# Shaping a minibinder to a FadR/GntR regulator

How can a small protein grip a helical surface where greasy side chains lie among glutamates and other polar groups? It must cover the hydrocarbon without leaving polar atoms buried and unpartnered. The surface here belongs to a FadR/GntR family transcriptional regulator from Sulfitobacter indolifex. Every structure and outcome below comes from computation, not from a laboratory measurement.

Target sequence: MTSTERRRLLKQTIVARRGVEIMIAELAVAEATDAALDGVESYLKHADSDLVRTKLAHAIDLEFEKKVAWATGNPYVAALQDEAHRYFRAVWEAEKIMPHSADVRSAQHWEILASLRARDSKRAVELMTAHLDAQGLGNNPSN

Starting binder sequence: MSAVEELMEALRAGEDEEELERLVREFARRQGYDPDDPRVRRLIRLAVQLYESFGDRHLDTIARGIVFLLENM

Modelled complex:
Amino acid sequence: MTSTERRRLLKQTIVARRGVEIMIAELAVAEATDAALDGVESYLKHADSDLVRTKLAHAIDLEFEKKVAWATGNPYVAALQDEAHRYFRAVWEAEKIMPHSADVRSAQHWEILASLRARDSKRAVELMTAHLDAQGLGNNPSN
Amino acid sequence: MSAVEELMEALRAGEDEEELERLVREFARRQGYDPDDPRVRRLIRLAVQLYESFGDRHLDTIARGIVFLLENM
């Protein structure tokens, strides 16, 4: 498979994942209880304390998105996300694409959580979209 | 009719889980997918399970998610 073909496949999986993660953000705004969102917050506090120790800057990290899906309280939402993550991870790992910094990821995660607590669907979708675009080949604002 | 609208109609038409799965399998076949392909089968089951969980409450959102994955397999 050529480099060009791999890049096209990566772009396709990014599109698929974006659609699913935006769907999940919309569902979480509507369905996640405040107690479930406390669980997402607890994860972020824990992840921030461990971030330096684990060198996550060199690996793709989908755990925040998984916590958001589980916060909807529906295991089939999580299962659908797993399908999107399987396709995305397989192509991403083959391409050896480096993610952006752990500090940027953390800041974005906290902004997304704030939008979920505010029940602001438009903001949640905007923030998730920007977060996913920053991870991939796509529409980075610096382009 | 778009693939999203077709899937929404299939999910609304089913009266029980067996009929929902049959209609969603027929939808997948009409869209050009093999409903016995393992990846397609998982998406068919998830569509039915998600609809059973939420009913009409999030039908458009569910259908969009399923179609996104089918189109980008």

The 73-residue binder meets the target mainly through its helices 3 and 4. Each round edits the current lead, initially the starting binder, and is judged against it.

## Round 1: R45P

Does R45P weaken the interaction with the target? Yes, the predicted interaction weakens sharply. Binder Arg45 has no steady target contact, yet the variant cannot be placed with confidence. Proline lacks a backbone NH and probably distorts helix 3, which carries much of the interface.

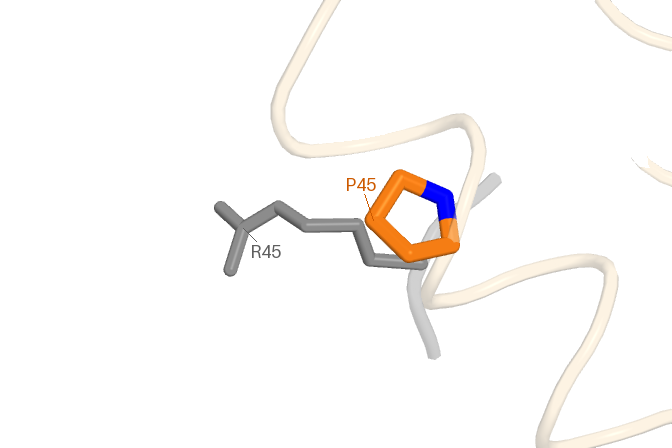
R45P, with no target residue near enough to draw; close-ups show old side chains in gray, new ones in orange and target residues in blue. Dashes in these pictures mark polar contacts in a single prediction; only those that persist from model to model count as bonds in the text.

## Round 2: L50K+I66Y+F68L

Is L50K+I66Y+F68L an upgrade or a downgrade for binding? A large predicted downgrade, with no reliable pose. In the lead, binder Leu50 rests on target Tyr76 and Val77, binder Ile66 grazes target Leu80, and binder Phe68 covers target Gly19. A charged lysine on that nonpolar patch is a plausible culprit, but the edits cannot be separated.

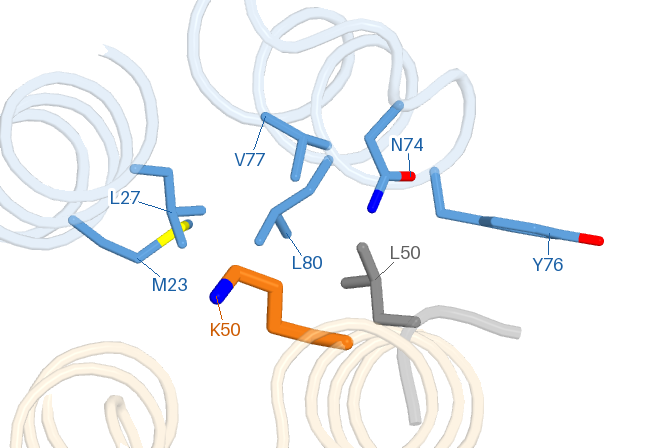
L50K beside target Asn74, Tyr76, Val77 and Leu80.

## Round 3: H58Y

Would the H58Y variant bind weaker than the current lead, or stronger? Weaker, the prediction says. Binder His58 on helix 4 lies against target Leu27 and Glu31, hydrogen-bonding to the latter. The variant's placement is uncertain; the longer tyrosine may not fit this particular arrangement.

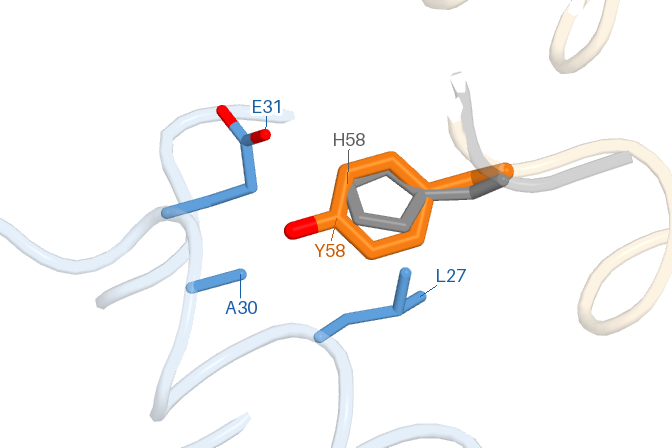
H58Y overlaid on the earlier pose, with target Leu27, Ala30 and Glu31.

## Round 4: F54S

Does F54S weaken the interaction? Yes, it is expected to, and no convincing pose emerges. Binder Phe54 on helix 3 covers target Glu31, Asn74 and Val77, a span that serine is probably too small to fill.

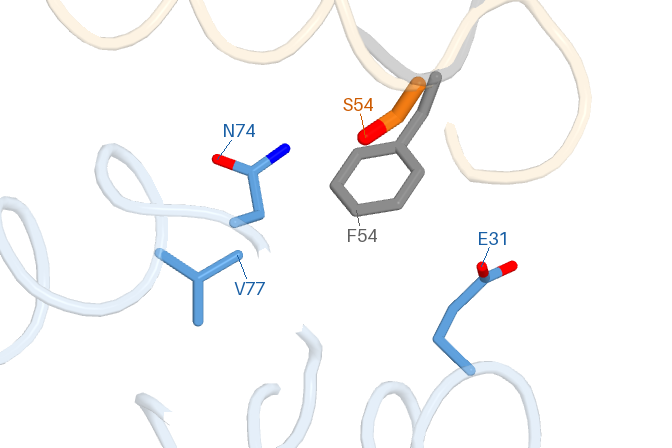
F54S overlaid on the earlier pose, with target Glu31, Asn74 and Val77.

## Round 5: R39M+Q49F+L50I

Is R39M+Q49F+L50I an upgrade or a downgrade? A steep computed downgrade, without a dependable pose. The edits replace binder Arg39, which leans on target Tyr87, and binder Gln49 and Leu50, which both meet target Tyr76. Added hydrophobicity evidently does not guarantee a fit, though no single edit can be blamed.

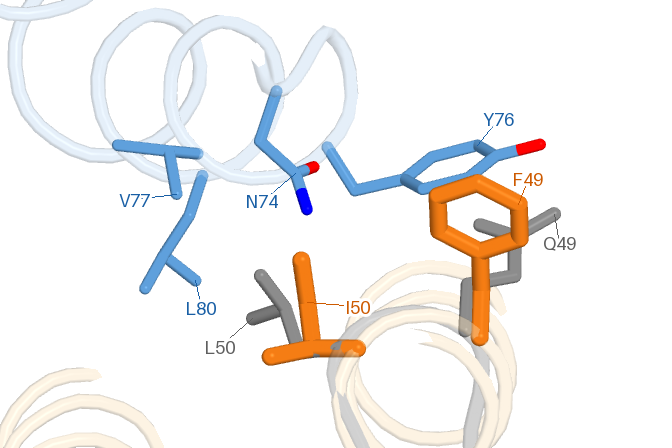
L50I and Q49F overlaid on the earlier pose, with target Asn74, Tyr76, Val77 and Leu80.

## Round 6: S53P

Would the S53P variant bind weaker or stronger? Much weaker, by prediction, and its position on the target is unresolved. Proline removes the hydroxyl of binder Ser53, which hydrogen-bonds to target Asn74, and may also disturb the end of helix 3.

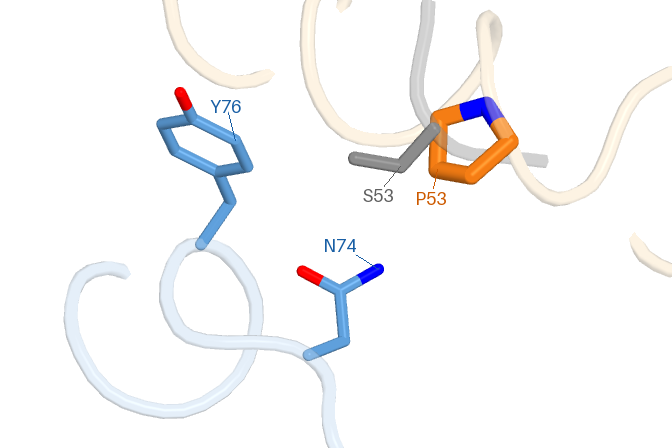
S53P near target Asn74 and Tyr76.

## Round 7: L46I+H58Y+D60Y

Does L46I+H58Y+D60Y weaken the interaction? No, the modelled interaction tightens, and this becomes the current lead. The binder shifts. Its Ile46 keeps target Ala79 and Leu80 but leaves Tyr76. Its Tyr58 lies on target Met23 and Leu27 and hydrogen-bonds to Glu26 instead of Glu31. Binder position 60 makes no steady contact before or after.

Elsewhere, binder Phe68 gains target Gln12 and Thr13, while binder Arg57 loses its salt bridge to target Glu31. Since H58Y alone fared worse, the tyrosine seems to need one or both accompanying edits, perhaps to reach the new pose.

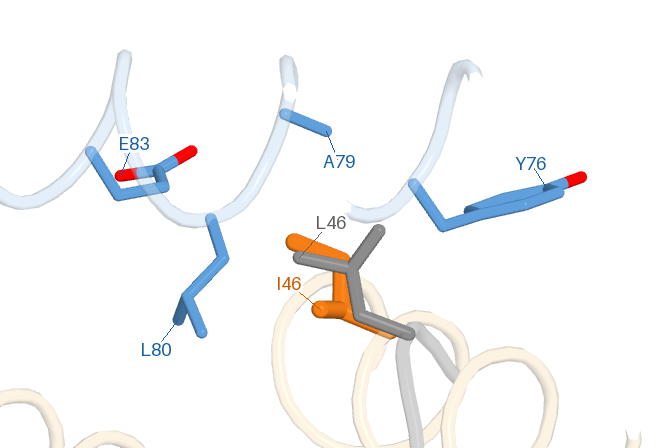
L46I beside target Tyr76, Ala79, Leu80 and Glu83.

## Round 8: L50H

Is L50H an upgrade or a downgrade? A predicted downgrade. Binder Leu50 touches target Tyr76, Val77 and Leu80; histidine keeps only Tyr76 and adds a hydrogen bond to target Asn74. The pose moves, and binder Ser53 loses its own bond to that asparagine. The new polar contact apparently cannot repay the lost packing.

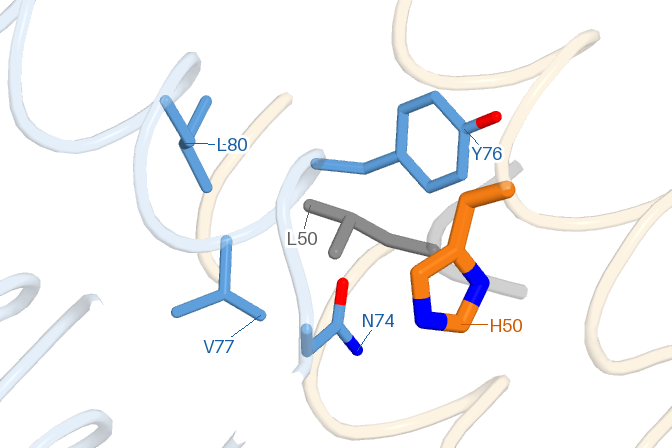
L50H among target Asn74, Tyr76, Val77 and Leu80.

## Round 9: R42M+Y58H+R64T

Would R42M+Y58H+R64T bind weaker or stronger? Far weaker, the model suggests, with no trustworthy pose. In the lead, binder Arg42 forms a salt bridge with target Glu83, binder Tyr58 bonds to target Glu26, and binder Arg64 bonds to the backbone of target Val15. All these anchors change together, so their shares in the loss are unknown.

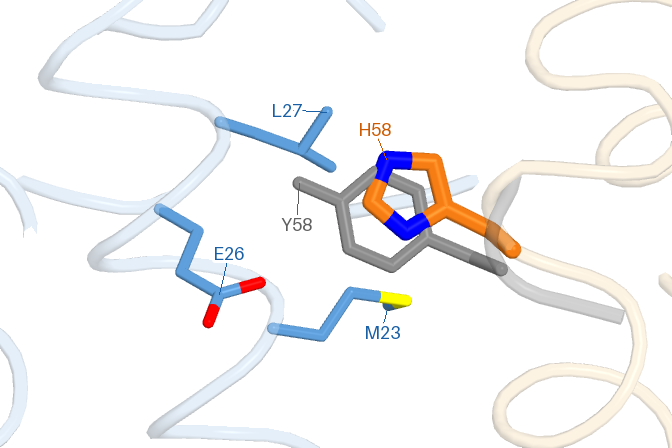
Y58H overlaid on the earlier pose, with target Met23, Glu26 and Leu27.

## Round 10: F54Y

Does F54Y weaken the interaction? No, the predicted interaction tightens greatly, and the edit is carried forward. Binder Tyr54 retains phenylalanine's packing on target Leu27 and Val77, and now also touches and hydrogen-bonds to target Asn74. Binder Arg45 loses a hydrogen bond to target Tyr76. The gain likely comes from adding a polar partner while keeping the ring's nonpolar contacts.

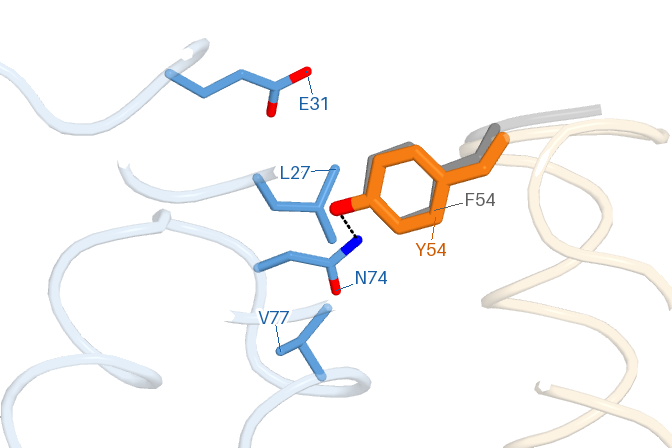
F54Y with target Leu27, Glu31, Asn74 and Val77.

## Round 11: R45P

Is R45P an upgrade or a downgrade for the current lead? A computed downgrade. Binder Arg45 only brushes target Tyr76, and proline makes no steady contact, while binder Asn72 slips off target Tyr87. As in round 1, strain in helix 3 is a likelier cause than the lost side chain.

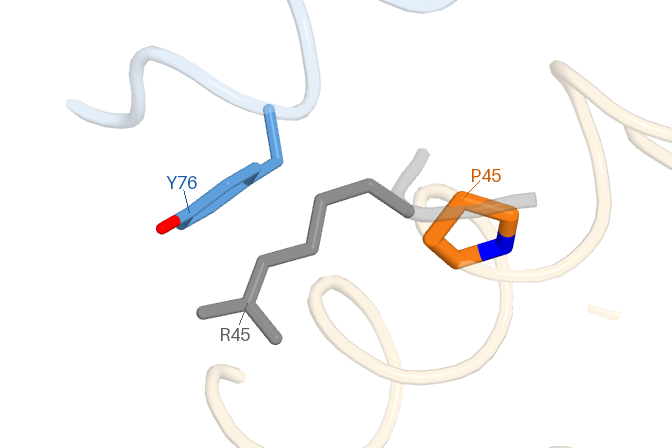
R45P next to target Tyr76.

## Round 12: R42H+I66L+F68L

Would R42H+I66L+F68L bind weaker or stronger? Weaker, as modelled. Binder His42 barely reaches target Glu83, so the salt bridge goes. Binder Leu68 keeps target Gln12 and Ala16 but gives up Thr13 and Tyr87, and binder Leu66 loses a faint touch on target Leu80. The shorter side chains at 42 and 68 could each contribute.

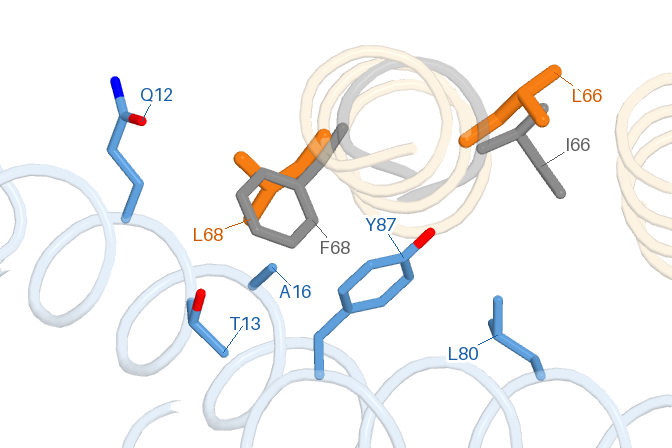
F68L and I66L with target Gln12, Thr13, Ala16, Leu80 and Tyr87.

## Round 13: S53Y

Does S53Y weaken the interaction? Yes, severely in the prediction. Binder Ser53 hydrogen-bonds to target Asn74, whereas tyrosine merely skims Asn74 and Glu31. Its hydroxyl probably sits too far from the backbone to take over serine's job.

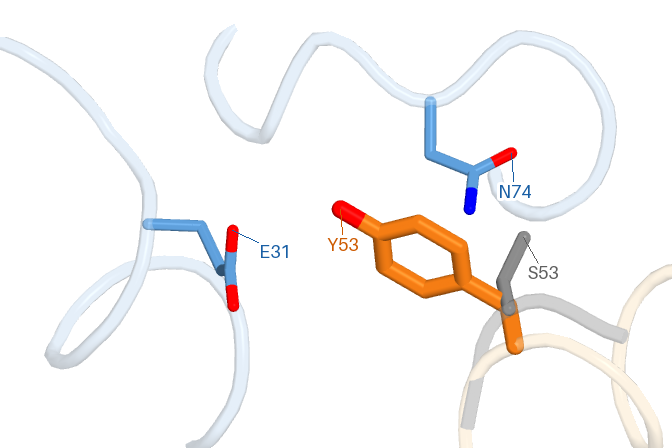
S53Y beside target Glu31 and Asn74.

## Round 14: R57A+Y58R+I66F

Is R57A+Y58R+I66F an upgrade or a downgrade? A major predicted downgrade. Binder Arg58 forms a salt bridge with target Glu26 but abandons tyrosine's packing on Met23 and Leu27. Binder position 57 has no steady contact either way, and Phe66 loses the light touch on target Leu80. Losing the ring at 58 is the most visible cost, although it is not tested alone.

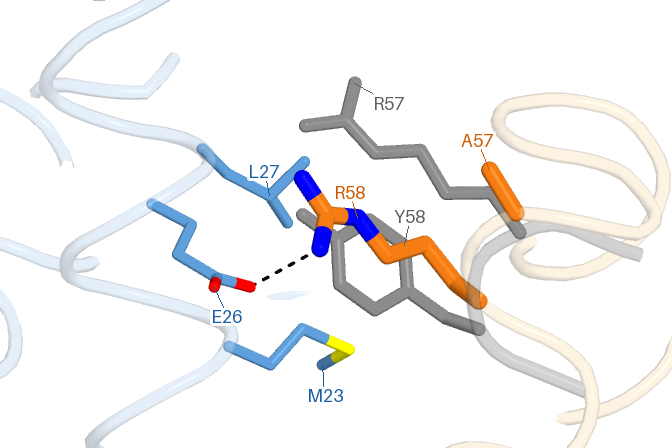
Y58R and R57A with target Met23, Glu26 and Leu27.

## Round 15: G65A

Would the G65A variant bind weaker or stronger? Stronger, according to the model, and it becomes the current lead. Binder Gly65 has no steady contact, but alanine's methyl group reaches target Leu80. It probably fills a small gap, and may also steady helix 4, since alanine favors helices more than glycine does.

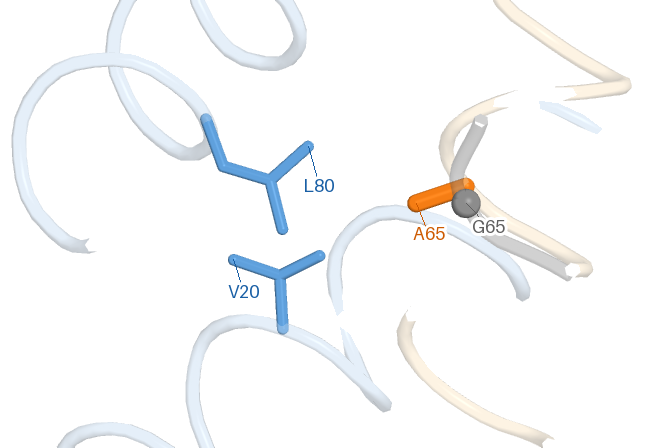
G65A with target Val20 and Leu80.

## Round 16: Y54F+A65T+I66R

Does Y54F+A65T+I66R weaken the interaction? Yes, the computed loss is large, and the pose becomes uncertain. Binder position 54 loses the hydroxyl that bonds to target Asn74, while binder positions 65 and 66, both near target Leu80, turn polar or charged. Round 10 suggests the hydroxyl matters, but the other edits may add to the damage.

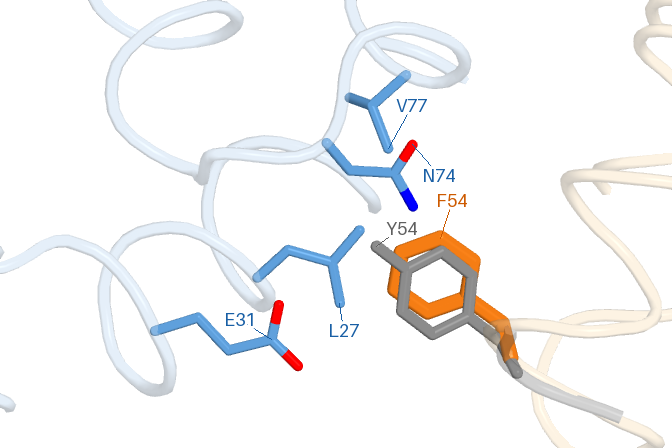
Y54F overlaid on the earlier pose, with target Leu27, Glu31, Asn74 and Val77.

## Round 17: Y54I

Is Y54I an upgrade or a downgrade? A downgrade, by prediction. Binder Ile54 still meets target Leu27 but loses Val77 and the hydrogen bond to Asn74. Hydrophobicity alone seems insufficient without the ring's reach and its hydroxyl.

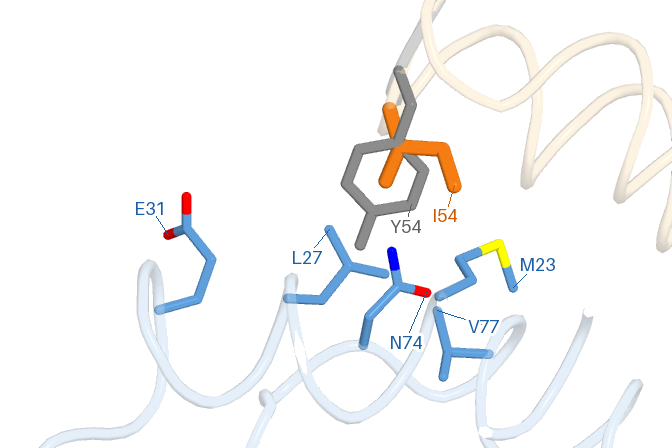
Y54I with target Met23, Leu27, Glu31, Asn74 and Val77.

## Round 18: L69N

Would the L69N variant bind weaker or stronger? Probably neither; the predictions are roughly equal, so the lead stays. Leucine and asparagine at binder position 69 both rest on target Glu83, a polar neighbor that may explain the tolerance. Binder Thr61 and Ile66 gain packing on target Val20 and Leu80, respectively, without net benefit.

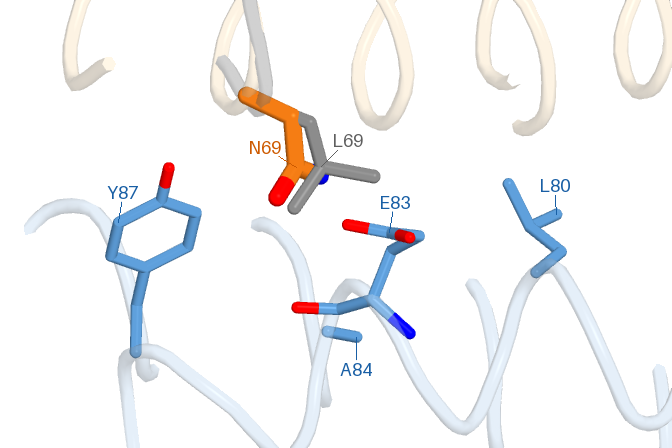
L69N near target Leu80, Glu83, Ala84 and Tyr87.

## Round 19: R45Q+I66M+F68W

Does R45Q+I66M+F68W weaken the interaction? No, the modelled interaction is essentially unaffected, and the edits are not kept. Binder Gln45 stays on target Tyr76 and adds a hydrogen bond, while binder Met66 loses the slight contact with target Leu80. Binder Trp68 trades target Gln12 for Ala84, retaining Thr13, Ala16 and Tyr87. These changes may be individually neutral or may cancel.

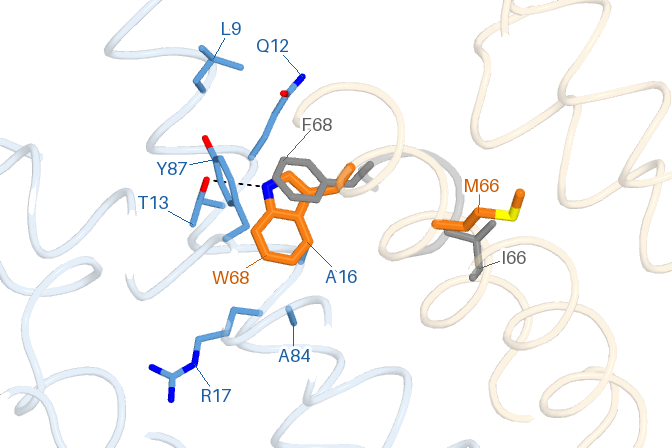
F68W and I66M with target Gln12, Thr13, Ala16, Ala84 and Tyr87 among the residues drawn.

## The resulting design

The best design overall comes from round 15 and carries L46I+F54Y+H58Y+D60Y+G65A. It is predicted to bind far better than the starting binder, with a confidently modelled interface.

Final binder sequence: MSAVEELMEALRAGEDEEELERLVREFARRQGYDPDDPRVRRLIRIAVQLYESYGDRYLYTIARAIVFLLENM

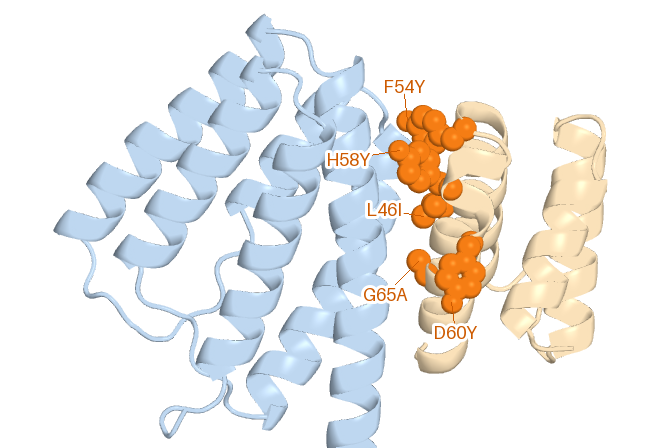
The final complex, with the target pale blue, the binder pale orange and side chains that differ from the start as orange spheres.

## What this target wants

The predictions favor nonpolar cover for target Tyr76, Val77, Ala79 and Leu80, supplied by binder Ile46, Leu50 and a small Ala65. Beside that patch, they favor tyrosines that both pack and hydrogen-bond. Binder Tyr54 links target Leu27 and Val77 to Asn74, and binder Tyr58 links target Met23 and Leu27 to Glu26, though Tyr58 arrives as a gain only alongside L46I+D60Y.

A short serine at binder position 53 suits target Asn74. Binder Arg42, paired with target Glu83, and an aromatic at binder position 68, spanning target Thr13, Ala16 and Tyr87, also look worth keeping, on evidence from combined edits only. Binder position 69 tolerates asparagine.

The predictions disfavor proline in helix 3, polar or charged residues at 50, a bulky ring at 53 and loss of the ring at 54. Above all, they favor polar contacts that add to nonpolar packing over those that replace it.